The surface this nanobody covers, on a MarR family DNA-binding transcriptional regulator from Oxalobacteraceae, is an alanine- and leucine-rich patch of helices and loops with more polar strands alongside.

Target sequence: MGPYFSGIVAMTKFIPPTLEQHLCFSLYSTSLKMTQLYKPLLAPLNLTYPQYLVMVVLWQEQGLGVKDVAQRLQQDSGSITPLIKRLEAQGLISRSRDSRDERNVLLELTAAGEAMRRAGVKVSEAIADGCAIRPAEFERMMADLSKLNKKLT

Starting nanobody: QVQLVESGGGMVQPGGSLRLSCAASGFTISDYAISWVRRAPGKGPEWVSVIFGGGGVTSYADSVEGRFTISRDNAKNTLYLQMNSLKPEDTALYYCARTFNLKTGSAAYWGQGTQVTVSS

Every structure and outcome here is a computer model's view of the interface, not a laboratory measurement. Residues are numbered sequentially along each chain, without an antibody scheme. Each mutant is made from the current lead, the best binder so far.

Problem: Binder Arg98 in CDR3 grazes target Ala89, and binder Leu102 rests on target Ala111. What does R98L+L102H do?

Solution: It is predicted to improve binding and becomes the current lead. His102 hydrogen-bonds to the target's Ala111 backbone and also reaches Glu114. Leu98 makes no steady contact, and binder Asn101 loses its hydrogen bond to target Ser94. The histidine's bond may help, but neither mutation is tested alone.

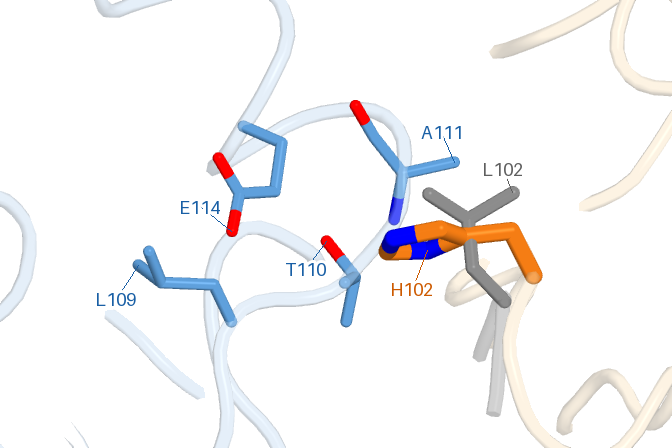
L102H, old side chain gray and new orange, with target Leu109, Thr110, Ala111 and Glu114 in blue. Throughout, dashed lines are the polar contacts of just the one model drawn; only those that persist from model to model count as bonds in the text.

Problem: Binder Phe52 in CDR2 nestles among target Leu45, Leu92, Ala112, Ala115 and Met116, while binder His102 bonds to target Ala111. How does F52Y+H102Y fare?

Solution: This mutant is inferior by the score. Tyr52 hydrogen-bonds to the target backbone at Ala112 and Met116 but leaves Ala115, and Tyr102 only rests on target Ala111. Losing the histidine's bond or burying a hydroxyl could be responsible.

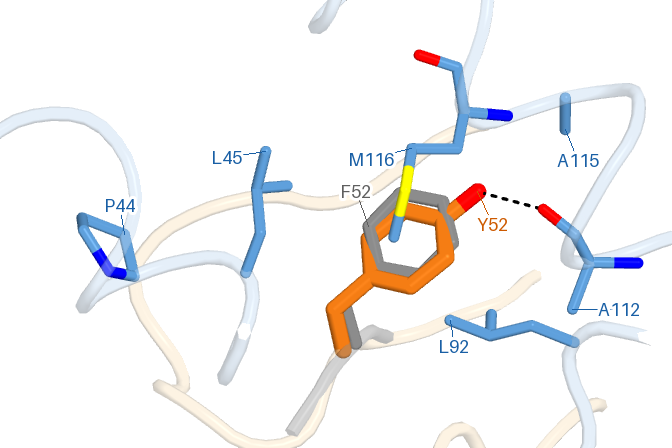
F52Y with target Leu45, Leu92, Ala112, Ala115 and Met116.

Problem: Binder Ala33 (CDR1) and Gly55 (CDR2) form backbone-to-backbone hydrogen bonds with target Gln90 and Pro44, respectively. What follows from A33S+G55R?

Solution: The pair is predicted to be severely damaging, and the binder cannot be placed reliably. Larger side chains may hinder the close approach these bonds need.

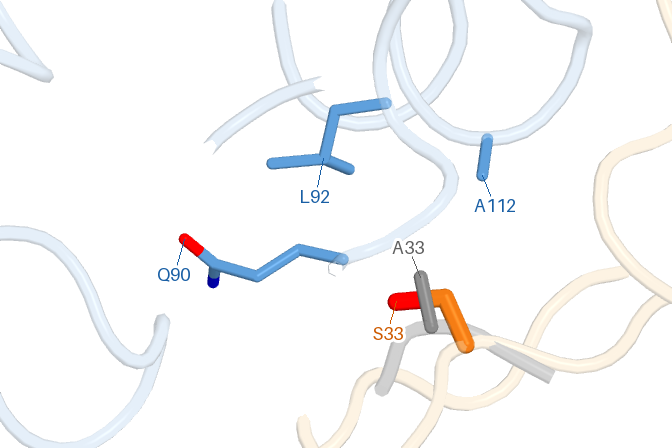
A33S with target Gln90, Leu92 and Ala112.

Problem: Binder Gly53 in CDR2 skims the target from Ala43 to Asn46. What happens with G53Y?

Solution: It is predicted to destabilize the complex greatly, leaving no dependable binding mode. There is probably no room for a ring, or the loop needs glycine's flexibility.

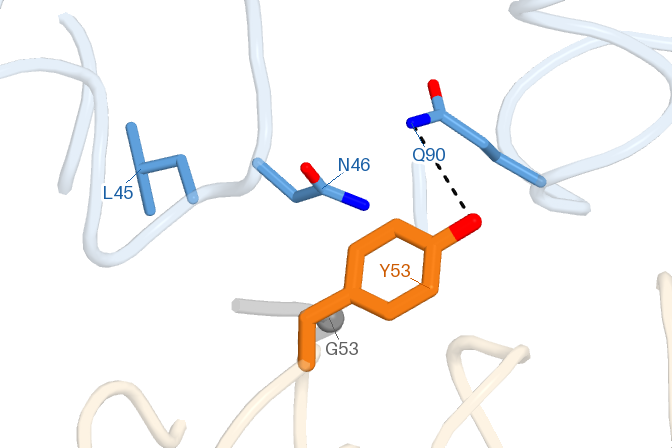
G53Y beside target Leu45, Asn46 and Gln90.

Problem: Binder Ala33 bonds to target Gln90, and binder Val57 in CDR2 lies against target Pro44 and Leu45. What about A33L+V57E?

Solution: The mutant is far inferior by the score, and its placement is uncertain. Leucine may crowd the backbone bond, while glutamate would bring a charge against nonpolar residues.

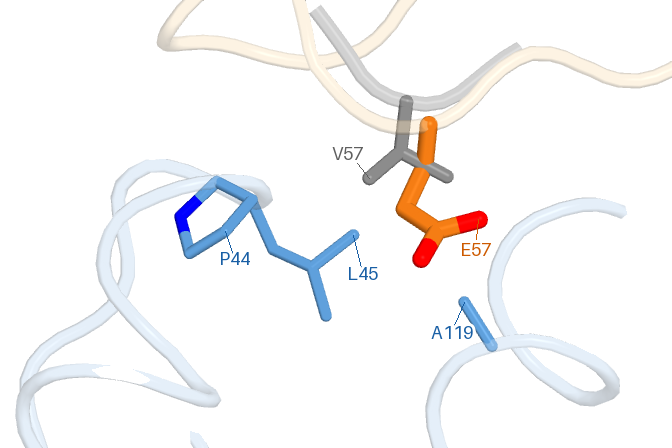
V57E laid onto the earlier design's pose, with target Pro44, Leu45 and Ala119.

Problem: Binder Ala33 pairs with the target's Gln90 backbone, while binder Lys103 in CDR3 brushes target Gln62. How does A33G+K103S compare?

Solution: It is predicted to impair binding severely, and no convincing complex emerges. Glycine may loosen CDR1 or leave a gap, though the serine could also contribute.

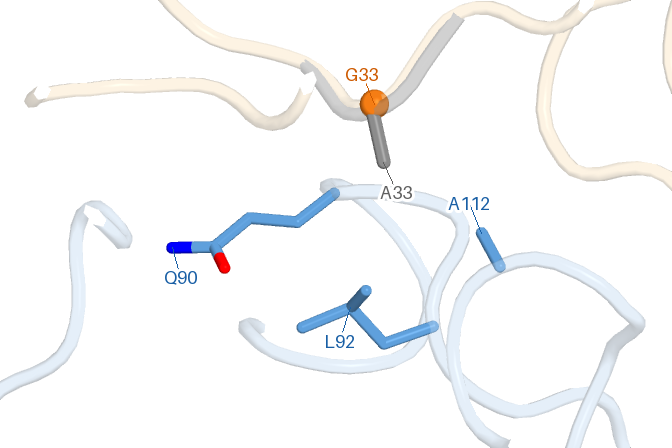
A33G overlaid on the earlier design's pose, with target Gln90, Leu92 and Ala112.

Problem: Binder Phe52 and Val57 both touch the nonpolar surface around target Leu45. What is the effect of F52R+V57T?

Solution: These mutations are predicted to be highly damaging. No trustworthy arrangement is found, plausibly because charged and polar groups would give up water without finding partners on this surface.

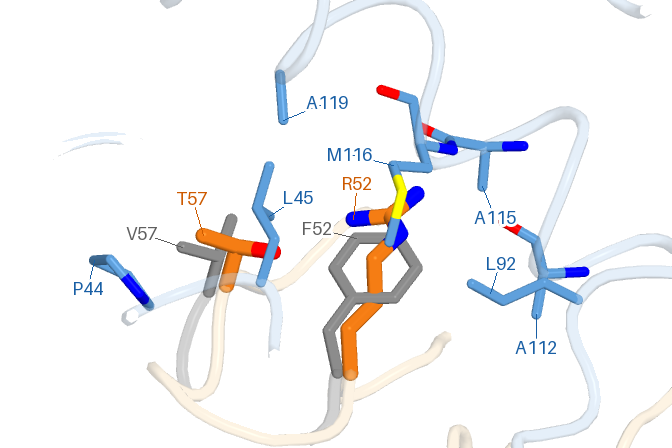
F52R+V57T laid onto the earlier design's pose, with target Pro44, Leu45, Leu92 and Met116.

Problem: Binder Phe52 sits on the nonpolar patch, and binder Asn101 in CDR3 hydrogen-bonds to target Glu108. Where does F52Y+N101Y stand?

Solution: By the score, it is far inferior. Tyr52 again bonds to the target backbone and leaves Ala115. Tyr101 trades target Glu108 for a bond to Ser94 and contact with Thr110. Binder Asp31 and His102 lose their bonds to target Asn46 and Ala111, and binder Thr99 slips off target Gly91, suggesting that the added bulk shifts the binder.

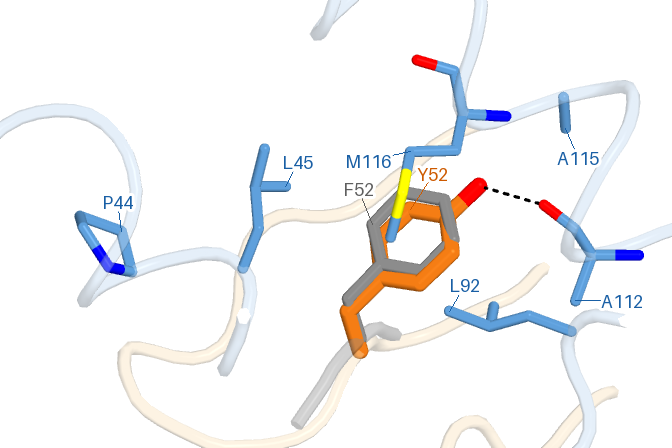
F52Y among target Leu92, Ala112, Ala115 and Met116.

Problem: Binder Ala33 meets target Gln90 backbone to backbone. What does A33D do?

Solution: Aspartate is predicted to destabilize the complex sharply, and the binder finds no clear position. A charge near target Leu92 is probably costly. Every mutant at this position fares badly, which suggests a space fitted to a methyl group, although only A33D is tested alone.

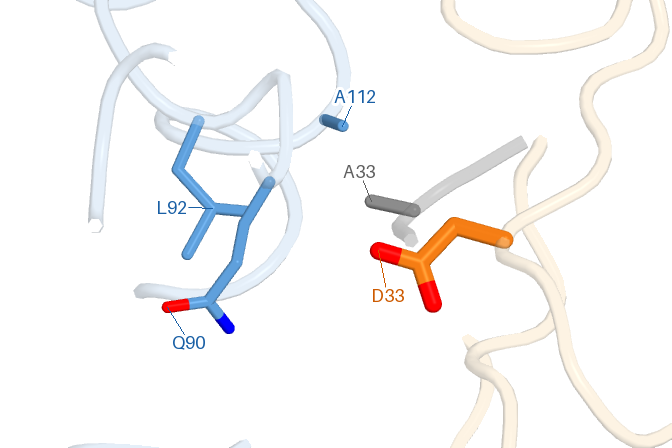
A33D with target Gln90, Leu92 and Ala112.

Problem: Binder Lys103 makes only glancing contact with target Gln62. How does K103R fare?

Solution: It is predicted to be tolerated, with no clear change, so the current lead stays. Arg103 forms a salt bridge with target Glu108, as does binder Glu65 with target Arg118. Such bridges may yield little because water competes for the charges.

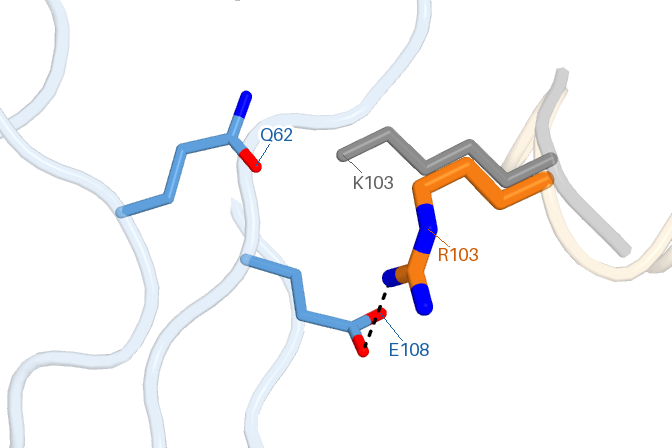
K103R with target Gln62 and Glu108.

Problem: Binder Asn101 bonds to target Glu108, and binder Lys103 lies near target Gln62. What comes of N101T+K103R?

Solution: The combination is predicted to be advantageous and becomes the current lead. Thr101 lies against target Glu108 and Thr110, while Arg103 both leans on that glutamate and forms a salt bridge with it. Binder Glu65 again pairs with target Arg118, although the binder's Asp31 and His102 bonds and Thr99 packing are lost. Since K103R alone is neutral, threonine appears to make the difference, perhaps by leaving the carboxylate to arginine.

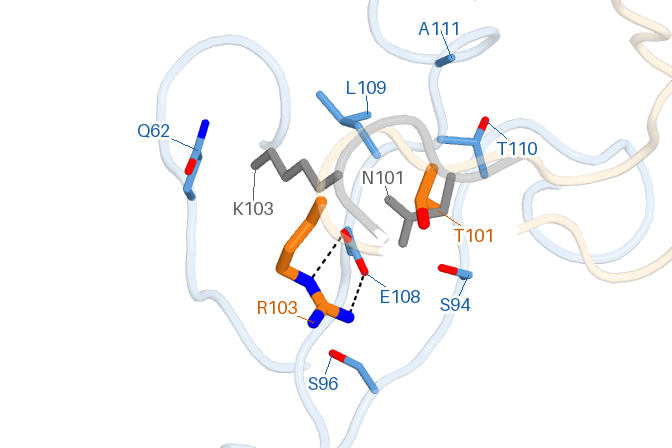
N101T+K103R with target Gln62, Ser94, Glu108 and Thr110.

Problem: Binder Thr99 in CDR3 now only grazes target Gly91, Ile93, Ser94 and Thr110. What happens with T99G?

Solution: Glycine is predicted to stabilize the complex, and this mutant takes over as the current lead. Gly99 itself makes little contact, but binder Ala33 and Leu98 settle against target Leu92 and Gly91. Binder Asp31 regains its bond to target Asn46, while the Glu65 bridge disappears. Removing the side chain probably lets the binder seat more closely.

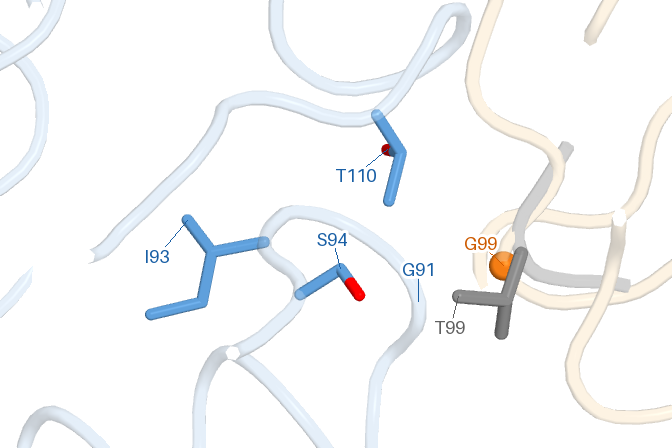
T99G with target Gly91, Ile93, Ser94 and Thr110.

Problem: Binder Gly55 hydrogen-bonds to the backbone of target Pro44. What does G55I do?

Solution: It is predicted to impair binding. Ile55 touches the proline, but the backbone bond is gone, perhaps because a branched residue cannot adopt glycine's turn geometry.

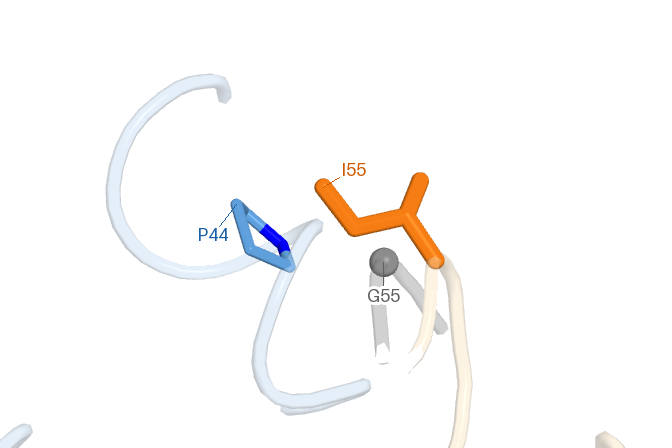
G55I beside target Pro44.

Problem: In CDR2, binder Val50 contacts target Ala112, and binder Val57 contacts target Pro44 and Leu45. How does V50L+V57L compare?

Solution: The mutant is far inferior by the score. Both leucines keep the same partners, yet binder Ala33 loses target Leu92 and binder Thr101 loses target Thr110. The longer side chains may prop the interface open.

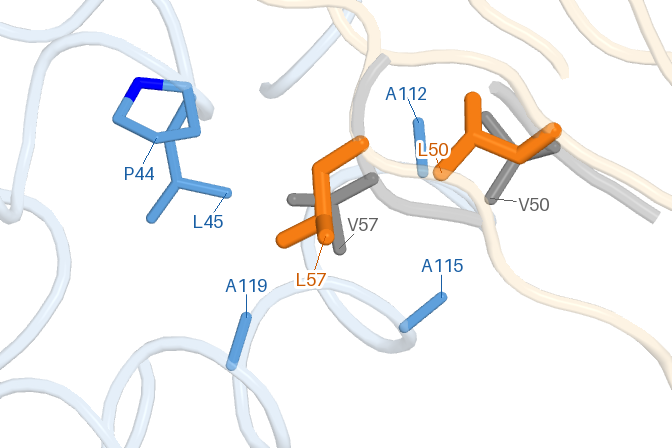
V50L+V57L with target Pro44, Leu45, Ala112, Ala115 and Ala119.

Problem: Binder Val57 rests on target Pro44 and Leu45. What is the effect of V57I?

Solution: Predicted binding is about the same, and the current lead is kept. Ile57 touches the same residues, so its extra carbon seems to fit without adding anything.

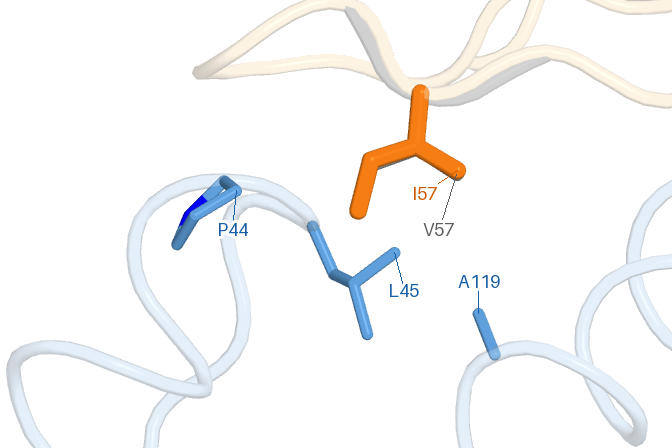
V57I with target Pro44, Leu45 and Ala119.

The best design overall carries R98L+T99G+N101T+L102H+K103R, all in CDR3. Its interface is modelled with confidence, and it is far superior to the start by the score.

Final nanobody: QVQLVESGGGMVQPGGSLRLSCAASGFTISDYAISWVRRAPGKGPEWVSVIFGGGGVTSYADSVEGRFTISRDNAKNTLYLQMNSLKPEDTALYYCALGFTHRTGSAAYWGQGTQVTVSS

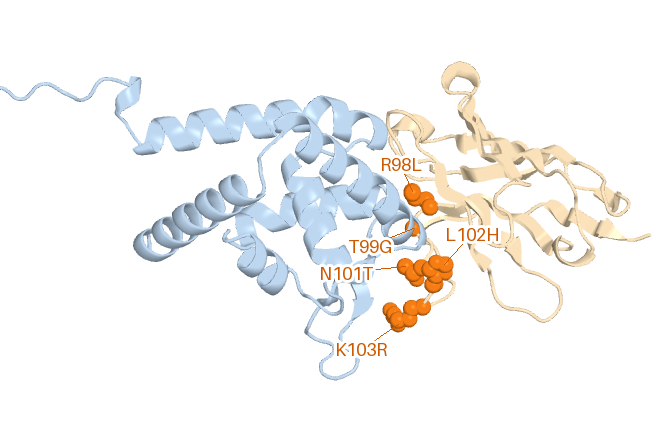
The final complex, target pale blue and binder pale orange, with side chains that differ from the start as orange spheres.

Against this target, the predictions favor a close, nonpolar fit. Binder Phe52 covers target Leu45, Leu92, Ala112, Ala115 and Met116, supported by the binder's framework Trp47, its Val50, and valine or isoleucine at 57. Binder Tyr32 rests on target Ala89 and Gln90. Backbone hydrogen bonds from binder Asp31, Ala33, Gly55 and Phe100 hold the loops down, and small residues appear to permit this approach: alanine at 33 and glycine at 53, 55 and 99.

Elsewhere in CDR3, the favored combination puts Leu98 on target Gly91, His102 on target Ala111, and Thr101 with Arg103 around target Glu108. The predictions argue against charges on the nonpolar patch and bulk in the CDR2 turn. They also disfavor the mutants carrying tyrosine at 52 or leucines at both 50 and 57, so a new hydrogen bond or a larger side chain should be weighed against the contacts it may displace.